Biochemist: The target is a bacterial ketosteroid isomerase-like protein, with this sequence: MTAPEKARTPEDLARLWFEHATARDADGLASLYEAAAVLELPGGELAGGRAAIRAYYAGFLASEPALVRGRTRKAVRKGNLALTSTRLEGGTVSAEVARRQPDGAWLWVLDAPDLTTG

The starting design is an 81-residue minibinder: SLEELERLPESKELFEFIREFFKDLGLPPYSYFLDFTLEEFEKYAEKKFSDEILYPTAVEAFKLFKKTVKVARIELARRRQ

Backbone model:
């Protein structure tokens, strides 16, 4: 079996996210995060760790969301960290932190799917 | 305190990243904004940045700072239990 594609640049994460979401693959979505990553949920609660993130995405996908491909902005890199962001139609902009792994792949460490709440 | 949060192993690298981000954008140290709401920061940033790229980047940096503080506060509280 082929291993899942790894993000070779921080910008690859948004593309892979969309591909996994379109395929309704919660395991694929969770694989884009570090094992101890934190995802802030729309209500402000935190999903800590890959298992909690997978569970959130399983519910998200079960709702059959309308998926719109956003415009991924060029990541801003500093050392092993990068700010990633994607602009969606309607003006919503995501903001996440990705970290370069020892094998050169990039994974998200901190993510917040709804950044319009403060 | 913010200093306690900055020393947490889980958060240290993120705070360093955000600190350099604020510096590169010409913003005051992130501690200046600790008690800002998003709306207050946006009004500040609108006056400082008119650039289509710099303004959103500043807002993104602020959002990451607040999220990092939020996560760090929860982790510190967990360690104290």
């Amino acid at each position: 079996m082929t291993a899942p594609e790894k993000a070779r640049t921080p910008e690859d994460l948004a593309r892979l996210w969309f591909e996994h979401a379109t395929a309704r693959d919660a395991d694929g979505l969770a694989s884009l995060y570090e094992a101890a990553a934190v995802l802030e949920l729309p209500g402000g609660e935190l999903a800590g760790g890959r298992a909690a993130i997978r569970a959130y995405y399983a519910g998200f996908l079960a709702s059959e969301p309308a998926l719109v491909r956003g415009r991924t902005r060029k990541a801003v890199r500093k050392g092993n960290l990068a700010l990633t962001s994607t602009r969606l139609e309607g003006g919503t902009v995501s903001a996440e932190v990705a970290r370069r792994q020892p094998d050169g792949a990039w994974l998200w460490v901190l993510d917040a799917p709804d950044l319009t709440t403060g | 305190s913010l200093e306690e949060l900055e020393r947490l192993p889980e958060s240290k690298e993120l705070f360093e990243f955000i600190r350099e981000f604020f510096k590169d954008l010409g913003l005051p140290p992130y501690s200046y904004f600790l008690d800002f709401t998003l709306e207050e920061f946006e009004k500040y940033a609108e006056k400082k940045f008119s650039d289509e790229i710099l303004y959103p980047t500043a807002v993104e940096a602020f959002k990451l700072f607040k999220k990092t503080v939020k996560v760090a506060r929860i982790e510190l509280a967990r360690r104290r239990q």

Where does it sit?

Structural biologist: Its second and fourth helices lie across the target's strands. The site includes nonpolar Leu81, Leu83, Ala95 and Val97, along with charged Glu40, Arg73, Lys78, Arg87 and Arg99. All the structures and shifts in binding here are computed predictions, not observations.

Biochemist: Call the best design so far the parent. Is the binder change Phe17→Tyr a gain or a loss?

Structural biologist: A predicted loss. In helix 2, Phe17 rests against the target's Lys78, Leu81, Ala82 and Leu83. A hydroxyl may be awkward there, but this candidate cannot be placed reliably, so that is conjecture.

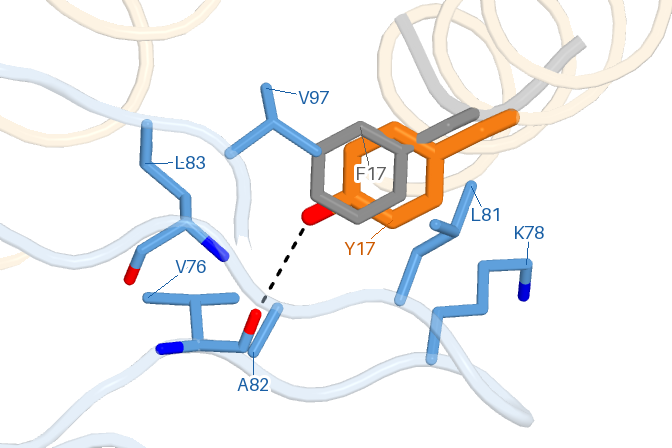
Phe17→Tyr, with the old side chain gray, the new one orange, and target residues including Leu81 and Leu83 blue. Each close-up shows one of several predicted models, with close polar atoms joined by dashes; the text follows the consensus of the predictions, so the two can differ.

Biochemist: Judge Leu64→His: does binding drop?

Structural biologist: Yes, predicted binding drops sharply. Leu64, in helix 4, sits against the target's Leu83, Ala95, Glu96 and Val97. Histidine's placement is uncertain, but a polar ring probably suits this largely greasy patch poorly.

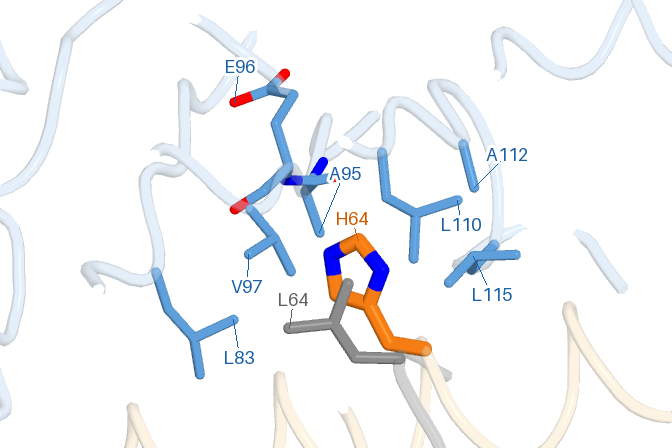
Leu64→His beside the target's Leu83, Ala95 and Val97.

Biochemist: How does Pro56→Asp bind compared with the parent?

Structural biologist: Much more tightly, by prediction, and it becomes the parent. The helix 4 proline only grazes the target's Arg73, whereas aspartate lies against it and forms salt bridges with both Arg73 and Arg87. Pairing a negative charge with these arginines likely explains the gain.

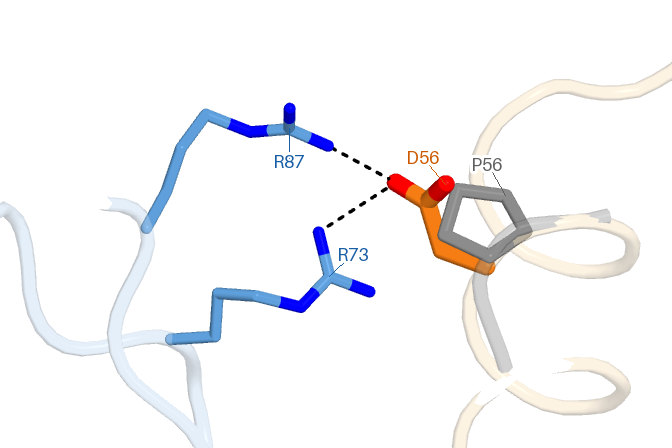
Pro56→Asp beside the target's Arg73 and Arg87.

Biochemist: Is Leu64→Met a gain or a loss?

Structural biologist: A loss, in the model. Methionine meets the same target residues as leucine, so the contacts alone don't explain it. Its longer, more flexible chain may fit less neatly.

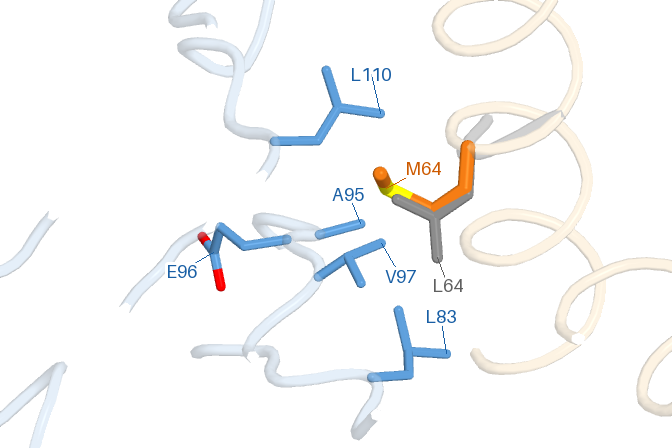
Leu64→Met with the target's Leu83, Ala95, Glu96 and Val97.

Biochemist: Does binding drop with Glu20→Tyr + Lys63→His?

Structural biologist: Yes, it is expected to drop. Tyr20 keeps glutamate's contact with the target's Lys78. His63 trades lysine's hydrogen bond to the target's Val93 backbone for contact with Ala112 and Leu115. The binder's Phe21 also leaves Lys78, and its Asp24 loses a salt bridge there. Either change could be responsible.

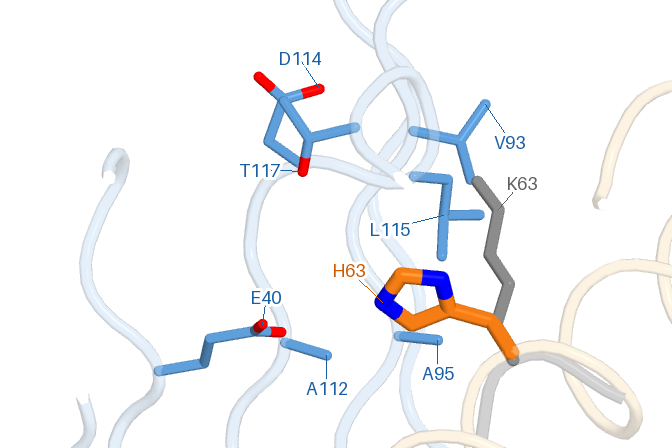
Lys63→His near the target's Val93, Ala112 and Leu115.

Biochemist: Describe how Phe17→Val compares with the parent.

Structural biologist: It is predicted to bind far more weakly. The parent's ring spans the target from Lys78 to Val97. Valine may be too short to cover that surface, though there is no trustworthy structure to confirm it.

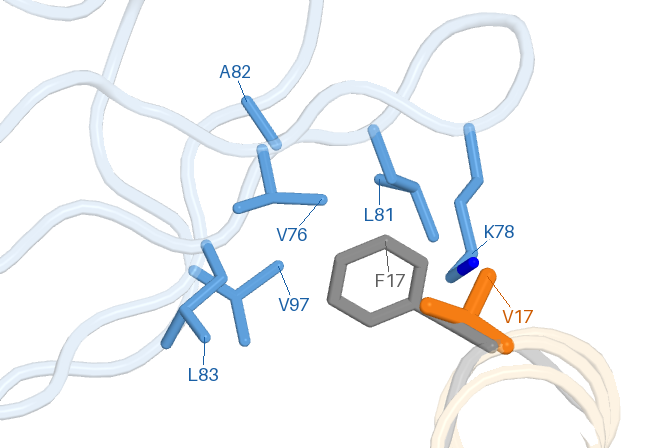
Phe17→Val, laid onto the earlier design's pose, near the target's Lys78, Leu81 and Val97.

Biochemist: Is Glu60→Ala a gain or a loss?

Structural biologist: Neither; the prediction is a wash, so the parent stays. Alanine gives up a salt bridge to the target's Arg73 and a hydrogen bond to Ser85, but still touches Leu83 and Ala95. The binder's Glu52 now pairs with Arg73, which may compensate.

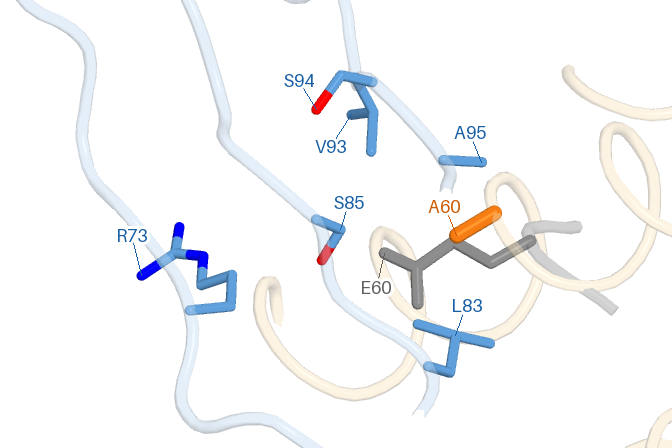
Glu60→Ala near the target's Arg73, Leu83, Ser85 and Ala95.

Biochemist: Judge Glu60→Leu: does binding drop?

Structural biologist: No, it holds steady in the model. Leucine lies against the target's Arg73, Leu83, Ser85 and Ala95 without glutamate's polar bonds, again suggesting that this charge is dispensable.

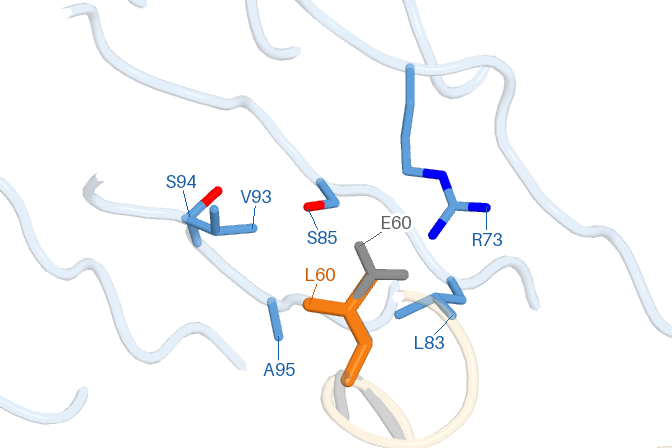
Glu60→Leu near the target's Arg73, Leu83, Ser85 and Ala95.

Biochemist: How does Glu13→Lys + Leu64→Tyr compare?

Structural biologist: Its computed binding is far weaker, and its arrangement on the target is unresolved. Glu13 touches the target's Leu81 and pairs with Arg99, which lysine might repel. Tyrosine might crowd the patch that Leu64 occupies. I can't separate the effects.

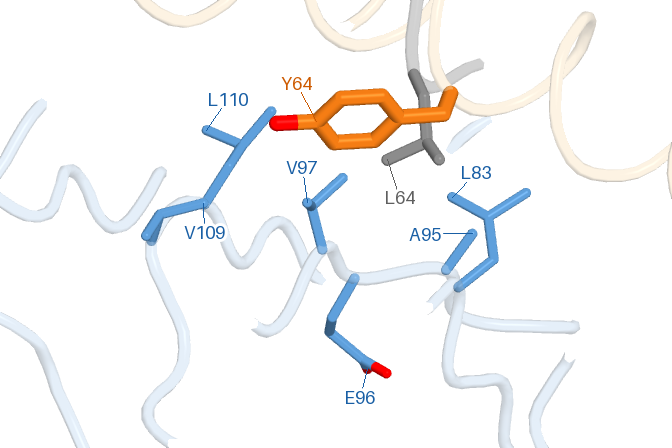
Leu64→Tyr beside the target's Leu83, Val97 and Leu110.

Biochemist: Gain or loss for Phe17→Leu + Glu52→Asp?

Structural biologist: A large predicted loss. Of phenylalanine's target contacts, leucine retains only Lys78. Glu52 brushes the target's Arg87, while the shorter aspartate finds no lasting partner. The binder's Glu13 and Phe21 lose packing too. A looser helix 2 is a plausible cause, but neither change is isolated.

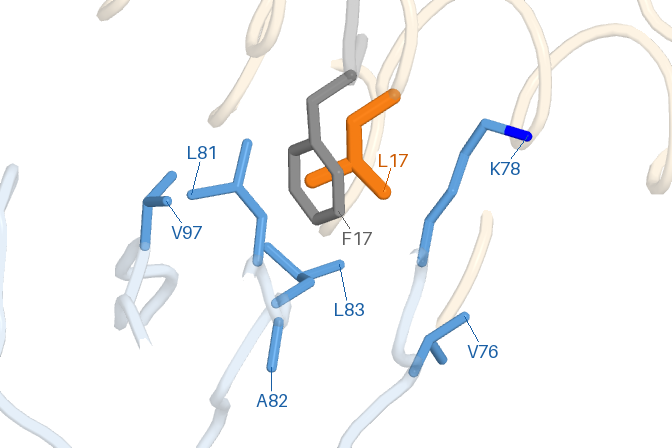
Phe17→Leu with the target's Lys78, Leu81 and Leu83.

Biochemist: Does binding drop with Glu13→Thr + Lys67→Tyr?

Structural biologist: Yes, modelled binding drops. Thr13 loses the salt bridge to the target's Arg99 and hardly reaches Leu81. Lys67 touches the target's Ala112 and bonds to the Ala95 backbone; tyrosine packs more broadly and bonds to the backbones of Val38, Glu40 and Asp111. Those added contacts don't make the pair better.

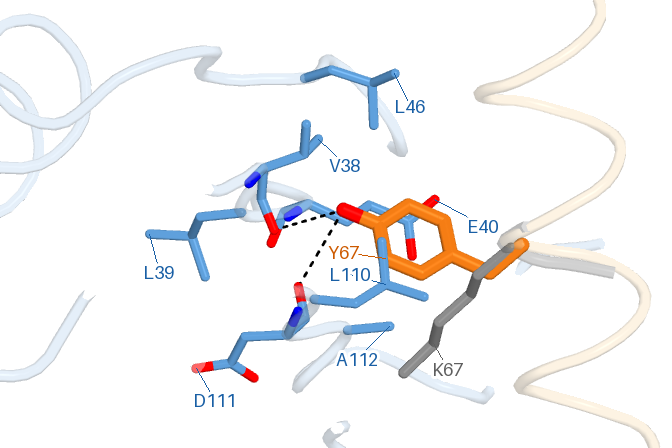
Lys67→Tyr among the target's Val38, Glu40, Asp111 and Ala112.

Biochemist: Describe how Leu64→Val binds against the parent.

Structural biologist: More tightly, by prediction, so it is carried forward. Valine keeps the target's Leu83, Ala95 and Val97, dropping only Glu96. It adds no contact, so I infer that a compact nonpolar side chain simply fits more comfortably.

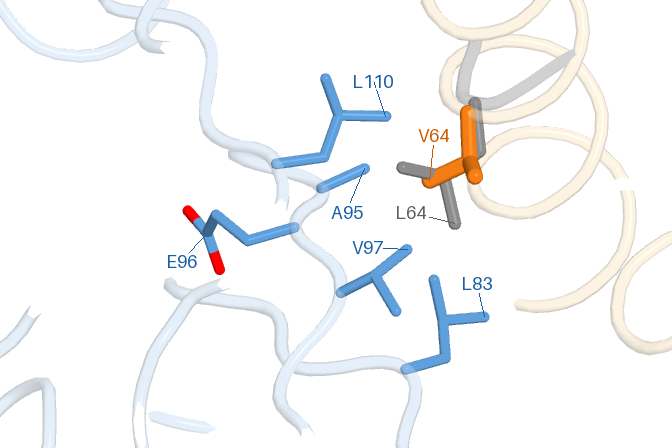
Leu64→Val beside the target's Leu83, Ala95 and Val97.

Biochemist: Is Leu14→Tyr + Phe21→Tyr a gain or a loss?

Structural biologist: A heavy loss, as computed. Position 14 shifts from the target's Val97 to Leu81 and Val109, and hydrogen-bonds to Arg99. Tyr21 keeps phenylalanine's contacts and adds a bond to the target's Val76 backbone. Burying the hydroxyls may cost more than these bonds repay, but the contacts don't settle it.

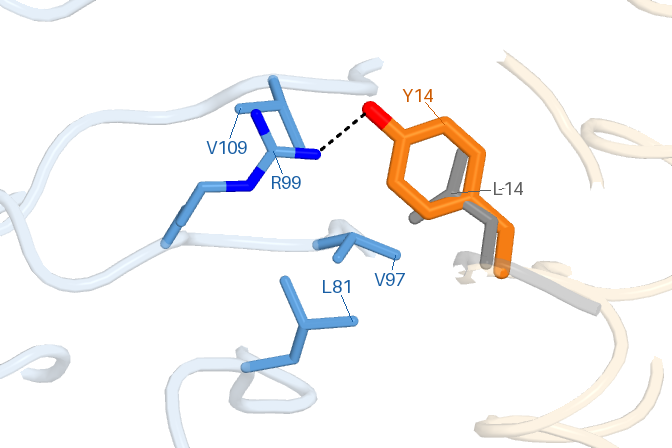
Leu14→Tyr near the target's Leu81, Val97, Arg99 and Val109.

Biochemist: Judge Glu60→Ala + Lys67→Leu: does binding drop?

Structural biologist: No, predicted binding climbs, and this candidate becomes the parent. Leu67 keeps lysine's contacts with the target's Leu110 and Ala112, adding Glu40 and Asp111. Ala60 sheds glutamate's polar bonds, and the binder's Glu52 again takes up the target's Arg73. Alanine alone is neutral in an earlier parent, so leucine probably supplies the gain.

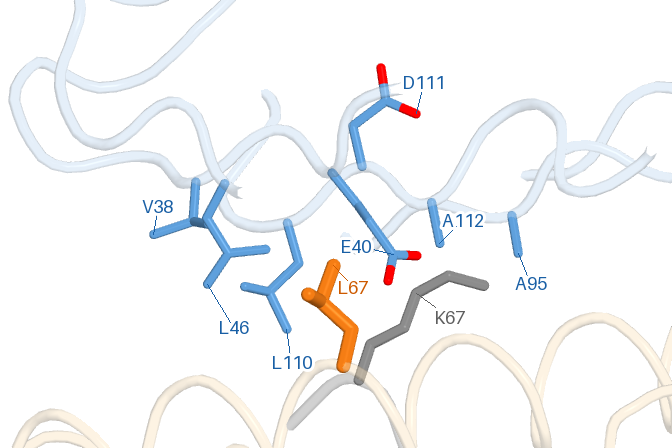
Lys67→Leu among the target's Glu40, Leu110, Asp111 and Ala112.

Biochemist: How does Leu38→Arg + Ala60→Met compare?

Structural biologist: It binds more weakly in the model. In helix 3, Arg38 exchanges packing against the target's Leu115 for a salt bridge with Asp114. Met60 extends to the target's Ser85 and Val93, but the binder's Val64 and Leu67 lose some contacts. Helix 4 may sit less snugly, through either change.

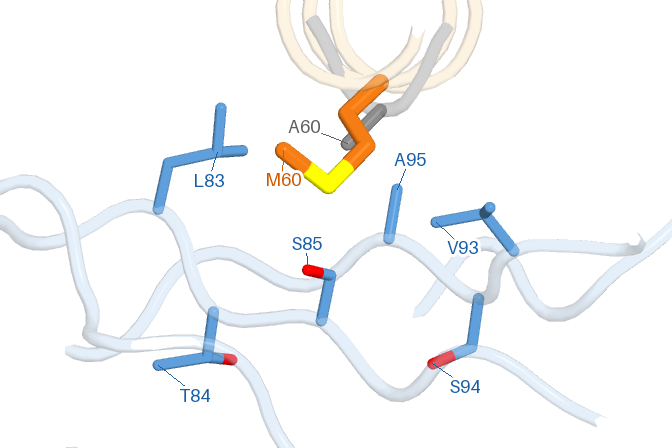
Ala60→Met near the target's Leu83, Ser85, Val93 and Ala95.

Biochemist: Gain or loss for Phe17→Arg?

Structural biologist: Seemingly neither; predicted binding is about level. Arginine leaves the target's Ala82, Leu83 and Val97, but lies along Lys78 and Leu81 and bonds to the Lys78 backbone. Meanwhile the binder's Leu14 regains Val97. Together these may make up for the ring. Phe17 stays.

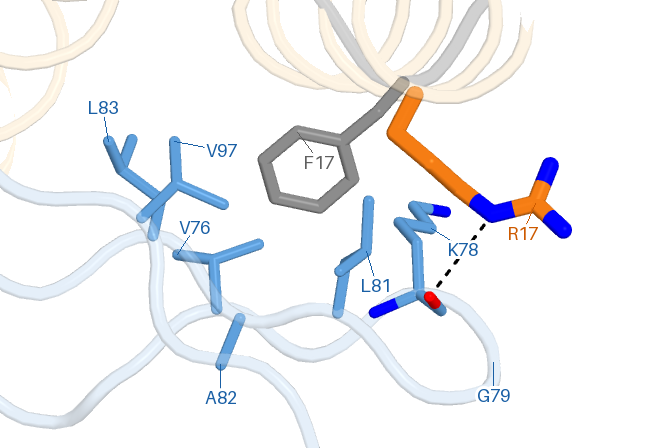
Phe17→Arg with the target's Lys78, Leu81 and Leu83.

Biochemist: Does binding drop with Val64→Trp?

Structural biologist: Yes, steeply, by prediction. Tryptophan keeps the target's Leu83 and Val97 and reaches Leu110, but loses Ala95 and Glu96, which valine touches in this parent. The binder's Phe17 also leaves Val97, suggesting that the bulky ring wedges the surfaces apart.

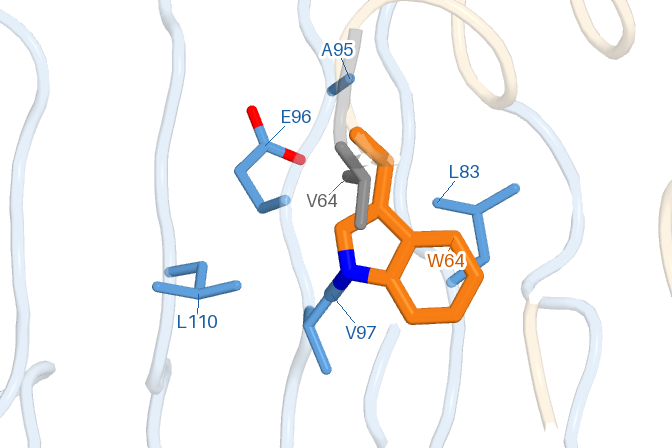
Val64→Trp beside the target's Leu83, Ala95, Val97 and Leu110.

Biochemist: Describe how Thr57→Gly compares.

Structural biologist: It is expected to bind much as the parent does, and isn't kept. Both residues merely skim the target's Leu83, so there seems little to lose at this helix 4 position.

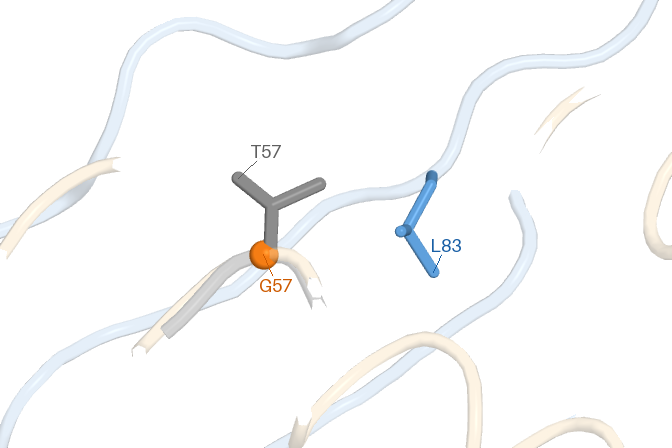
Thr57→Gly beside the target's Leu83.

Biochemist: Is Ala61→Phe a gain or a loss?

Structural biologist: A computed wash, leaving the parent unchanged. Alanine scarcely reaches the target's Leu83, while phenylalanine settles against it and Val76. However, the binder's Phe21 loses Leu83, so one ring may just replace another there.

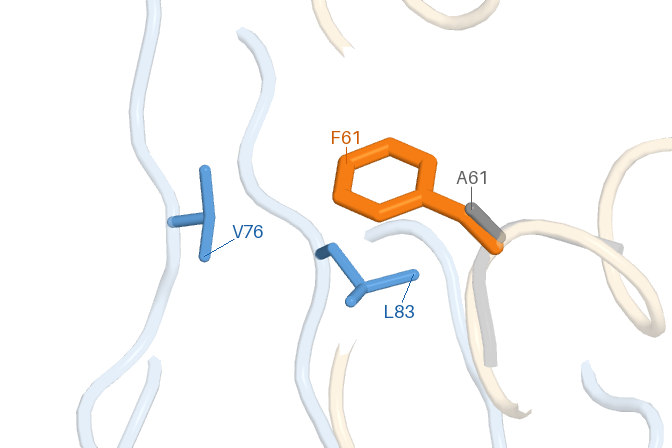
Ala61→Phe beside the target's Val76 and Leu83.

Biochemist: Which candidate is best overall?

Structural biologist: The one carrying Pro56→Asp + Glu60→Ala + Leu64→Val + Lys67→Leu. It is predicted to bind far better than the start, with a confidently modelled interface. Its sequence is: SLEELERLPESKELFEFIREFFKDLGLPPYSYFLDFTLEEFEKYAEKKFSDEILYDTAVAAFKVFKLTVKVARIELARRRQ

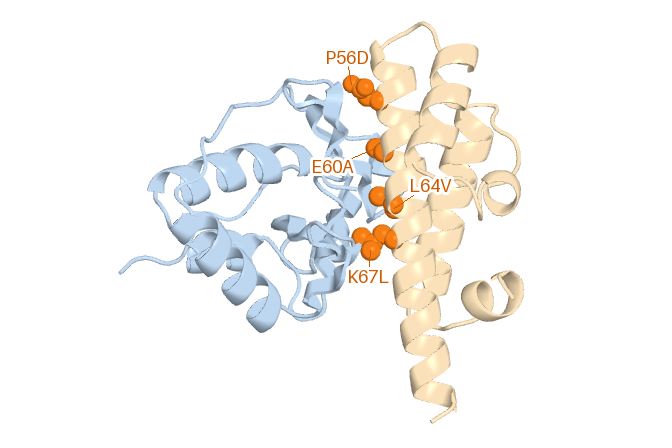
The final complex, with the target pale blue, the binder pale orange, and side chains that differ from the start as orange spheres.

Biochemist: So what does this target want from a binder?

Structural biologist: On helix 4, the predictions favor aspartate at 56 facing the target's Arg73 and Arg87, compact nonpolar valine at 64 against Leu83, Ala95 and Val97, and probably leucine at 67 beside Leu110 and Ala112. Binder position 60 accepts glutamate, alanine or leucine, while 57 and 61 tolerate the changes tried.

On helix 2, they favor phenylalanine at 17 against the target's Lys78 and Leu81, with arginine a comparable alternative. They also lean toward keeping the binder's Glu13, Leu14 and Phe21, though that evidence comes only from paired changes.

They disfavor rings or methionine at 64, and valine, tyrosine and probably leucine at 17. Extra contacts alone are no assurance of better predicted binding, especially when neighboring residues lose theirs.